Q: The target is a DUF3427 domain-containing protein from Bacillus.

Target sequence: MKYNFIKGKLYTRKSIFQIIDLPLEKQKGGNWFTGYTSYNNDNFLFVNLGKGRTGHNHSNKLNGKCLDWYGKLDSKLTHPSIQRMVSAVGYNYFFVREDSNDPHFKFMGKGIVQQVFNEIPVRILWHIE

Starting minibinder: QFVINFSDAKSFNRDRARVFVDQAREQGVSREEIKEIIEAFARAFARYGQDEDEVRRVFYEVLDE

Predicted complex (target, then binder):
């Protein structure tokens, strides 16, 4: 009874909210617009790929099916949201884009934790299937 | 800084579990929080073909030493 996302297809946040039947009160803002959040035991990760901005920004990098990813600012391995991602009790759905001004994300698949780096922000190497 | 590689079948052993537990304790992570992380790690290792119950057993043995 998992959601019917298609790998390689483009989705907006609005279209994702319709597919998962997200309650209207949760569609207004919050974690659905910042990076990642959970819903019904699944995690939804909205990833901006980056070559980095000028300065010391952490960059998310995709190489084939492997994603080198940083959590939100000050995120730690001990945070419940990160533990849920690592445990994979539900699915980790990955929506990836290269331009943060583009409202469209490509659905890349479901992520499985390959490596965890105990950093702040936490860093995870994902295998996306 | 601690790194766990779930995809390398040789990366998990008792010594690696001890490094994690010792580092977590040194950082003041509570026993309850360590147990939750162990559960997440055991499931992550299992997705790469390791025996979840064996991983869990080794971690808890180290935690209780």
């Amino acid at each position: 009874m998992k959601y019917n996302f298609i790998k390689g297809k483009l989705y907006t946040r609005k279209s994702i909210f319709q597919i998962i039947d997200l309650p209207l009160e949760k569609q207004k803002g919050g974690n659905w617009f910042t990076g990642y959040t959970s819903y019904n035991n699944d995690n939804f990760l909205f990833v901006n790929l980056g070559k980095g901005r000028t300065g010391h920004n952490h960059s998310n990098k995709l190489n084939g099916k492997c994603l080198d990813w940083y959590g939100k600012l000050d995120s730690k391995l001990t945070h419940p949201s990160i533990q849920r991602m690592v445990s994979a009790v539900g699915y980790n759905y990955f929506f990836v884009r290269e331009d943060s001004n583009d409202p469209h994300f490509k659905f890349m698949g479901k992520g499985i934790v390959q490596q965890v780096f105990n950093e702040i922000p936490v860093r995870i190497l994902w295998h996306i299937e | 800084q601690f790194v766990i590689n779930f995809s390398d079948a040789k990366s998990f052993n008792r010594d690696r579990a001890r490094v994690f537990v010792d580092q977590a304790r040194e950082q003041g992570v509570s026993r309850e929080e360590i147990k939750e992380i162990i559960e997440a790690f055991a499931r992550a290792f299992a997705r790469y073909g390791q025996d979840e119950d064996e991983v869990r057993r080794v971690f808890y043995e180290v935690l209780d030493e």

A: All structures and changes in binding here are computed predictions, not laboratory measurements.

Q: What does N5D do on the binder's strand?

A: The mutant is far less likely to bind, by the model. N5 rests against target Q115, whereas the mutant cannot be placed reliably, so no contacts explain the drop. The starting design remains the template.

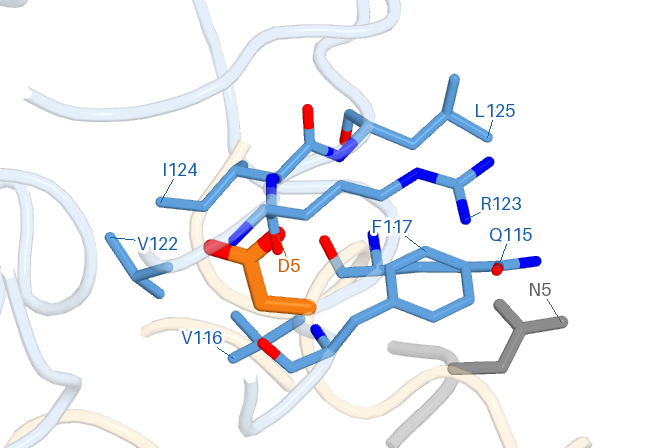
N5D is overlaid on the template's pose near target Q115, V116 and F117, with the old side chain gray, the new one orange and target residues blue. Only one of the repeated predictions is pictured each time, with dashes for its possible hydrogen bonds; some don't hold up in repeat predictions, and the text doesn't count them.

Q: What about F20M in the binder's first helix, with E36G in its second?

A: The pair outperforms the template in silico and is carried forward. F20 grazes target L77, while M20 has no lasting contact, and position 36 skims target Q83 either way. Elsewhere, binder F2 gains packing against target L77 and N118, and binder E33 against target T78. The binder may settle differently, but neither mutation can be credited alone.

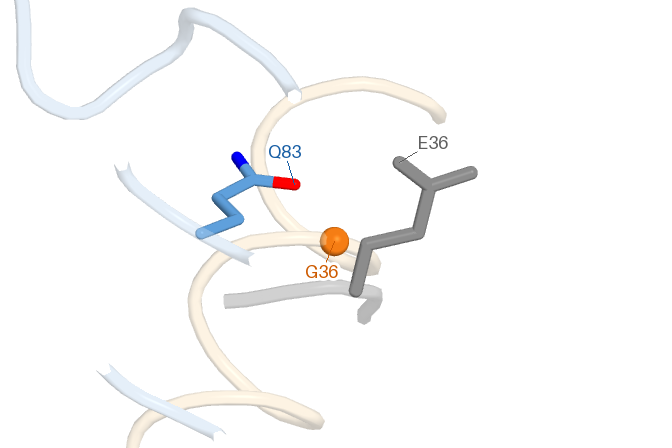
E36G is shown beside target Q83.

Q: And A44L, in the second helix?

A: It underperforms in silico and is dropped. A44 only brushes target V86, while leucine packs against V86, I112 and V113. Added hydrophobic contact often helps, so the contacts don't explain this result.

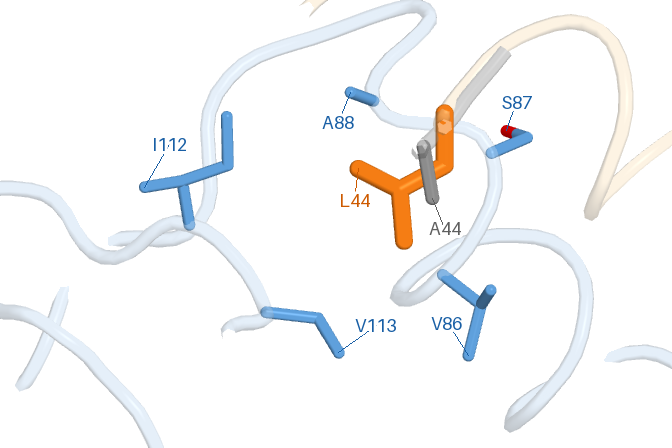
A44L is shown with target V86, I112 and V113.

Q: How does A40R fare, one helical turn earlier?

A: By the model, it is much less likely to bind. A40 sits against target Q83 and V86, and with arginine no dependable pose emerges. A long, charged side chain probably cannot fit where a methyl group does, and A40 stays.

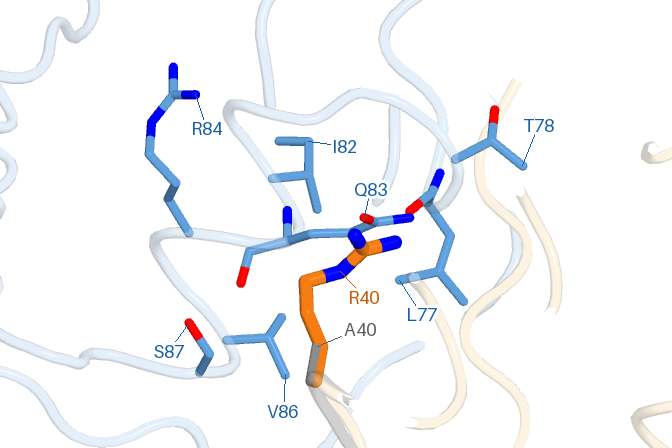
A40R is overlaid on the template's pose near target Q83, V86 and S87.

Q: What happens with Q1N and F2V at the N-terminus, plus F41L in the second helix?

A: This mutant underperforms badly in silico and is discarded. In the template, Q1 grazes target N118, F2 contacts target L77 and N118, and F41 lies against target L77 and V86. The mutant's placement is uncertain. Shrinking both aromatic residues may remove too much packing, but the separate effects are unresolved.

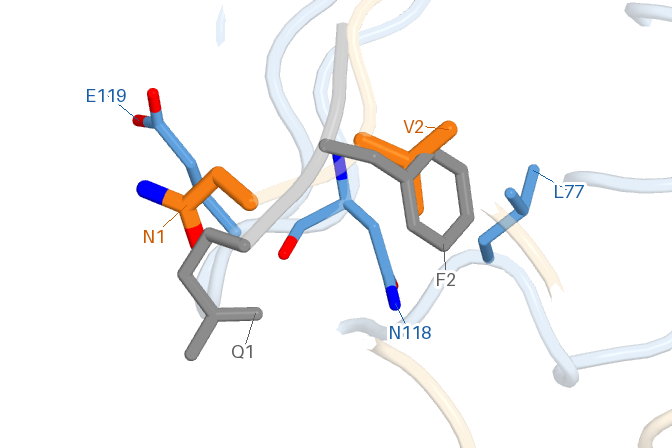
F2V and Q1N are shown with target L77, N118 and E119.

Q: What about V3L with N5E, both on the strand?

A: Binding is far less likely, by the model, so the template stands. V3 and N5 lie against target F117 and Q115, respectively. With these longer side chains the binder has no convincing pose, and either mutation could be responsible.

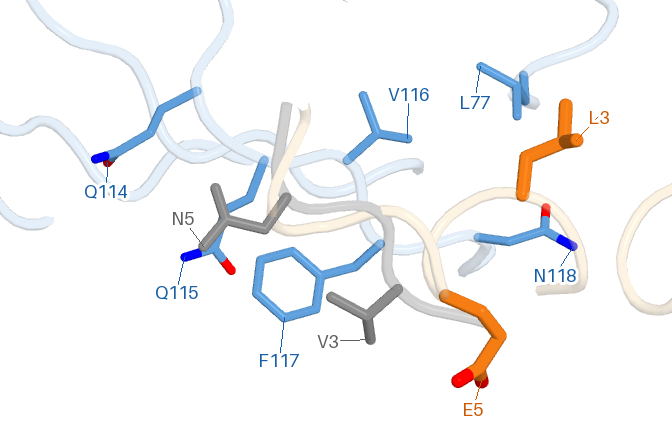
V3L and N5E are overlaid on the template's pose near target Q115 and F117.

Q: And N5F with Q27N, in the first helix?

A: The pair heavily underperforms in silico and is set aside. A bulky ring replaces the small amide beside target Q115, and binder Q27, which just reaches target N118, is shortened. Without a reliable pose, the cause stays open.

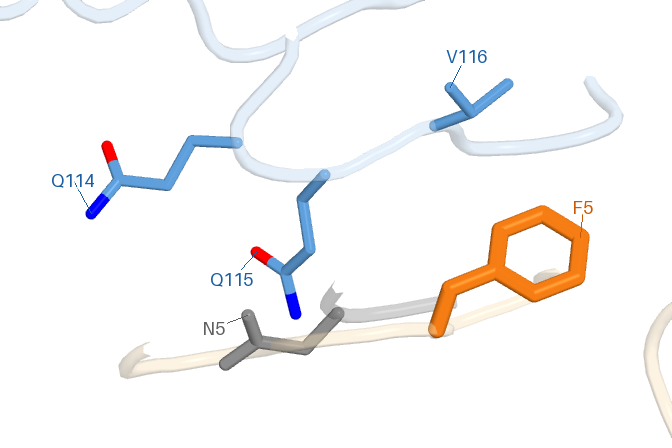
N5F is shown with target Q114, Q115 and V116.

Q: What does R43Y do in the second helix?

A: It makes binding much less likely, by the model, so R43 stays. Arginine lies along target S87 and V89, while the tyrosine mutant finds no clear placement. A rigid ring may be unable to follow that surface, or the lost charge may matter.

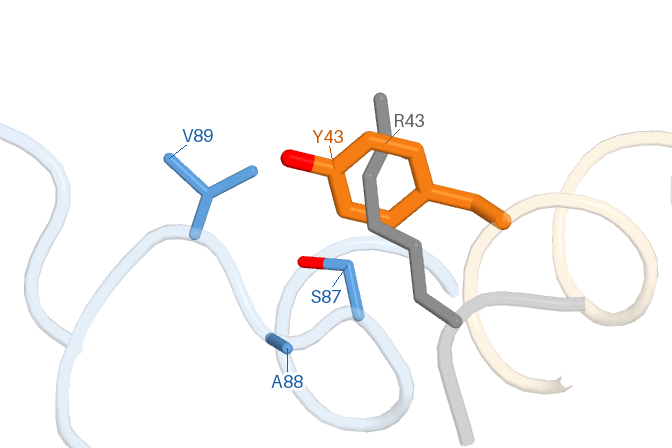
R43Y is shown with target S87, A88 and V89.

Q: What about F2V by itself?

A: It outperforms in silico and joins the template. F2 packs against target L77 and N118 and shares a backbone hydrogen bond with N118, whereas V2 leans on target F117. Valine's preference for extended backbones may suit this spot beside the strand. The earlier triple mutant's drop therefore seems to involve Q1N, F41L or the combination.

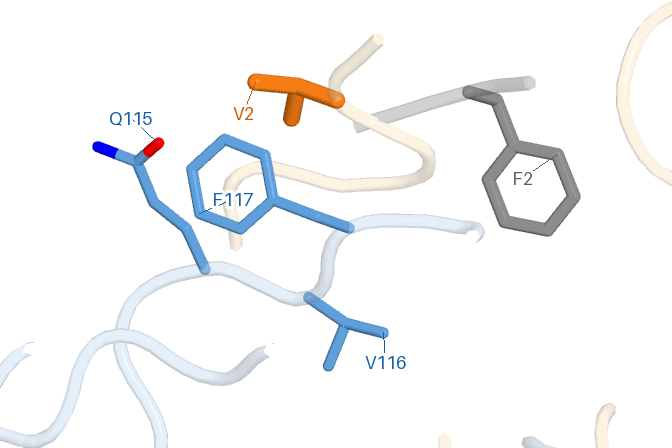
F2V is shown near target Q115, V116 and F117, with the old binder overlaid on the new pose.

Q: How does N5D fare now, paired with A24L in the first helix?

A: This mutant is more likely to bind, by the model, and both mutations are kept. D5 retains the packing against target Q115 and adds a hydrogen bond, as a carboxylate can with an amide. L24 brushes target N118, where A24 has no stable contact. Since N5D alone fares poorly in the starting design, its effect apparently depends on A24L or the intervening mutations.

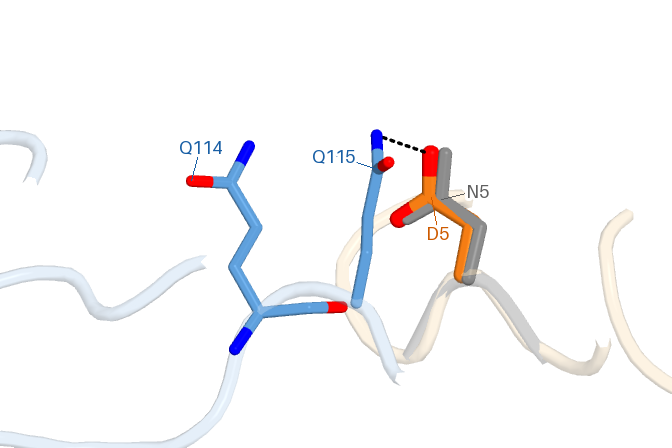
N5D is shown with target Q114 and Q115.

Q: And Q23E, also in the first helix?

A: It outperforms in silico and becomes the template. Q23 has no consistent target contact, while E23 lightly touches target N118. The carboxylate may favor that amide, though such faint contact is thin evidence.

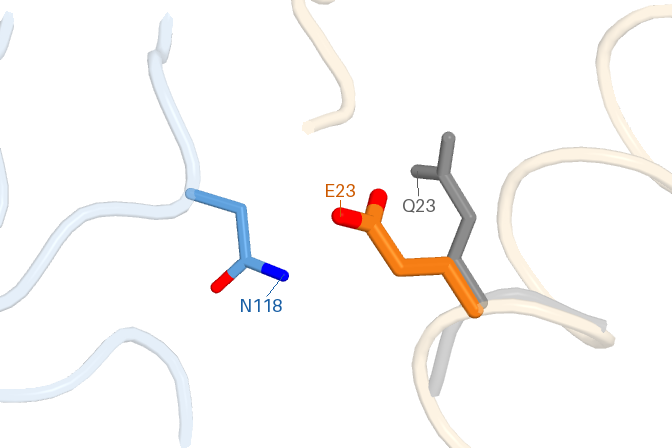
Q23E is shown beside target N118.

Q: What about the loop mutations V29A and Q50L, with I37V in the second helix?

A: Together they make binding more likely, by the model, and all are carried forward. A29 loosens the contact with target T78, V37 keeps the packing against target L77 and T78, and position 50 stays off the interface. Binder F6 and S7 gain packing against target Q114, and binder M20 against target L77. Smaller side chains may let the binder sit closer, but no mutation is isolated.

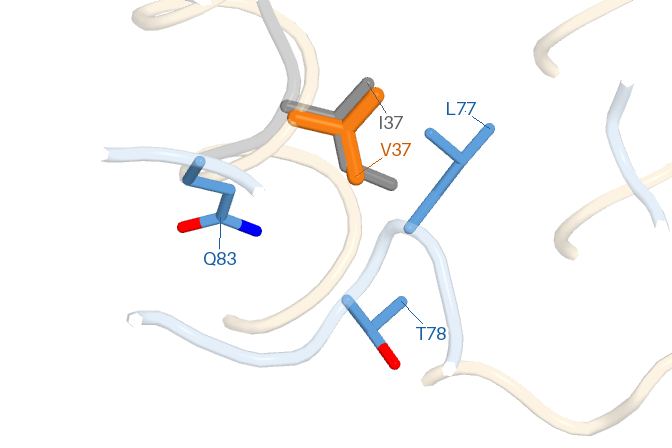
I37V is shown with target L77, T78 and Q83.

Q: What does the loop mutation S30T do?

A: It performs about the same in silico, so S30 stays. Neither side chain holds a target contact, which fits the outcome, although binder R47 gains packing against target I112.

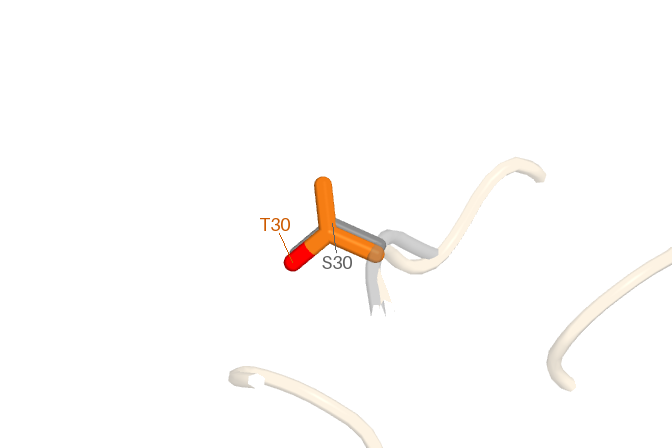
S30T is shown with no target residue close enough to draw.

Q: How about S7T, just after the strand, with E33R in the second helix?

A: The pair underperforms in silico and is not kept. T7 still meets target Q114, and R33 keeps the packing against target T78 while adding a hydrogen bond to its backbone. Binder E23, however, loses its packing against target N118. That loss might contribute, but the contacts give no clear cause.

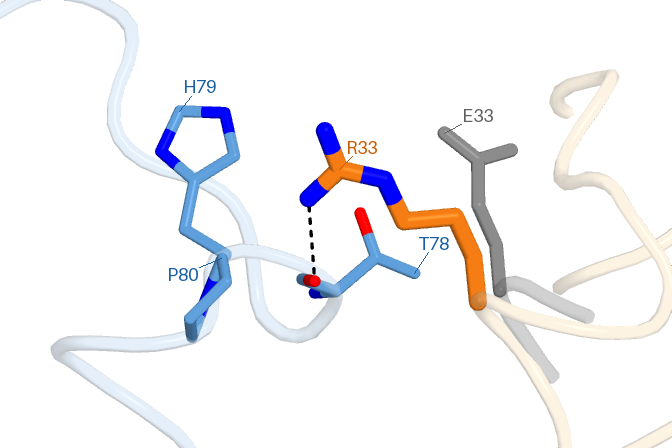
E33R is shown with target T78, H79 and P80.

Q: And F6M beside the strand, with G36D in the second helix?

A: By the model, this mutant is far less likely to bind, and the template is unchanged. M6 keeps the contacts with target V113 and Q114, including the backbone hydrogen bond, but loses V116. D36, like glycine, only skims target Q83. Binder Q1, S7 and M20 also lose packing. Losing the ring may unsettle the interface, though G36D could contribute.

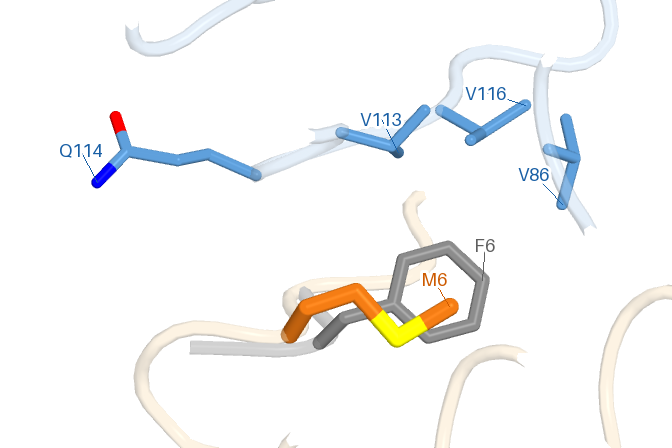
F6M is shown with target V113, Q114 and V116.

Q: What about V3T on the strand?

A: It is about as likely to bind, by the model, so V3 stays. Valine contacts target Q115 and F117, and threonine keeps F117, perhaps because its branched shape is similar. Packing against target N118 shifts from binder E23 to binder Q1.

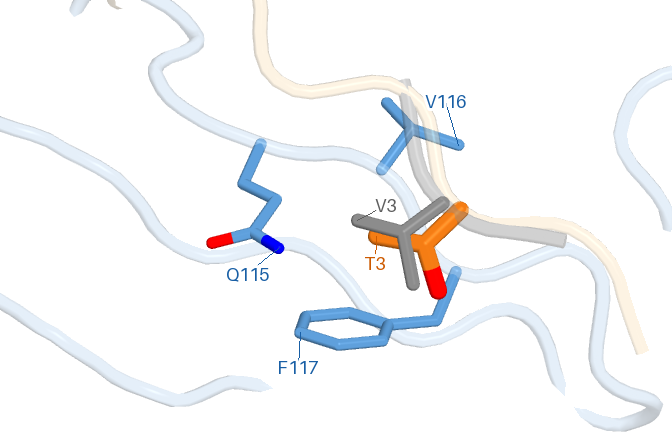
V3T is shown with target Q115, V116 and F117.

Q: Which design is best overall?

A: The template carrying F2V, N5D, F20M, Q23E, A24L, V29A, E36G, I37V and Q50L. It far outperforms the starting design in silico, with a confidently predicted interface.

Its sequence: QVVIDFSDAKSFNRDRARVMVDELREQGASREEIKGVIEAFARAFARYGLDEDEVRRVFYEVLDE

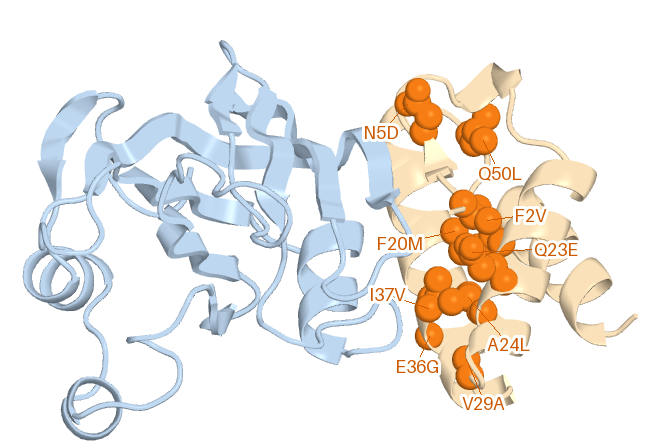
The whole final complex is shown with the target pale blue, the binder pale orange and side chains that differ from the start as orange spheres.

Q: What does this target want from a binder?

A: The predictions favor pairing along the target's strand, with backbone hydrogen bonds from binder V2, I4 and F6 to target N118, V116 and Q114. They favor valine at binder position 2, valine or threonine at 3, and probably phenylalanine at 6. Polar partners line this stretch: binder Q1 bonds to target E119, binder E23 and Q27 to target N118, and binder D5, in the right background, to target Q115.

On the helices, hydrophobic M20, V37 and F41 cover target L77. Small A40 fits against target Q83 and V86, flexible R43 follows target S87 and V89, and Y48 meets target I112 while hydrogen bonding to the backbone of V113.

The predictions argue against arginine at binder position 40, tyrosine at 43 and leucine at 44. Larger residues at 5 and loss of the rings at 6 or 41 also look risky, though that evidence comes only from combined mutations.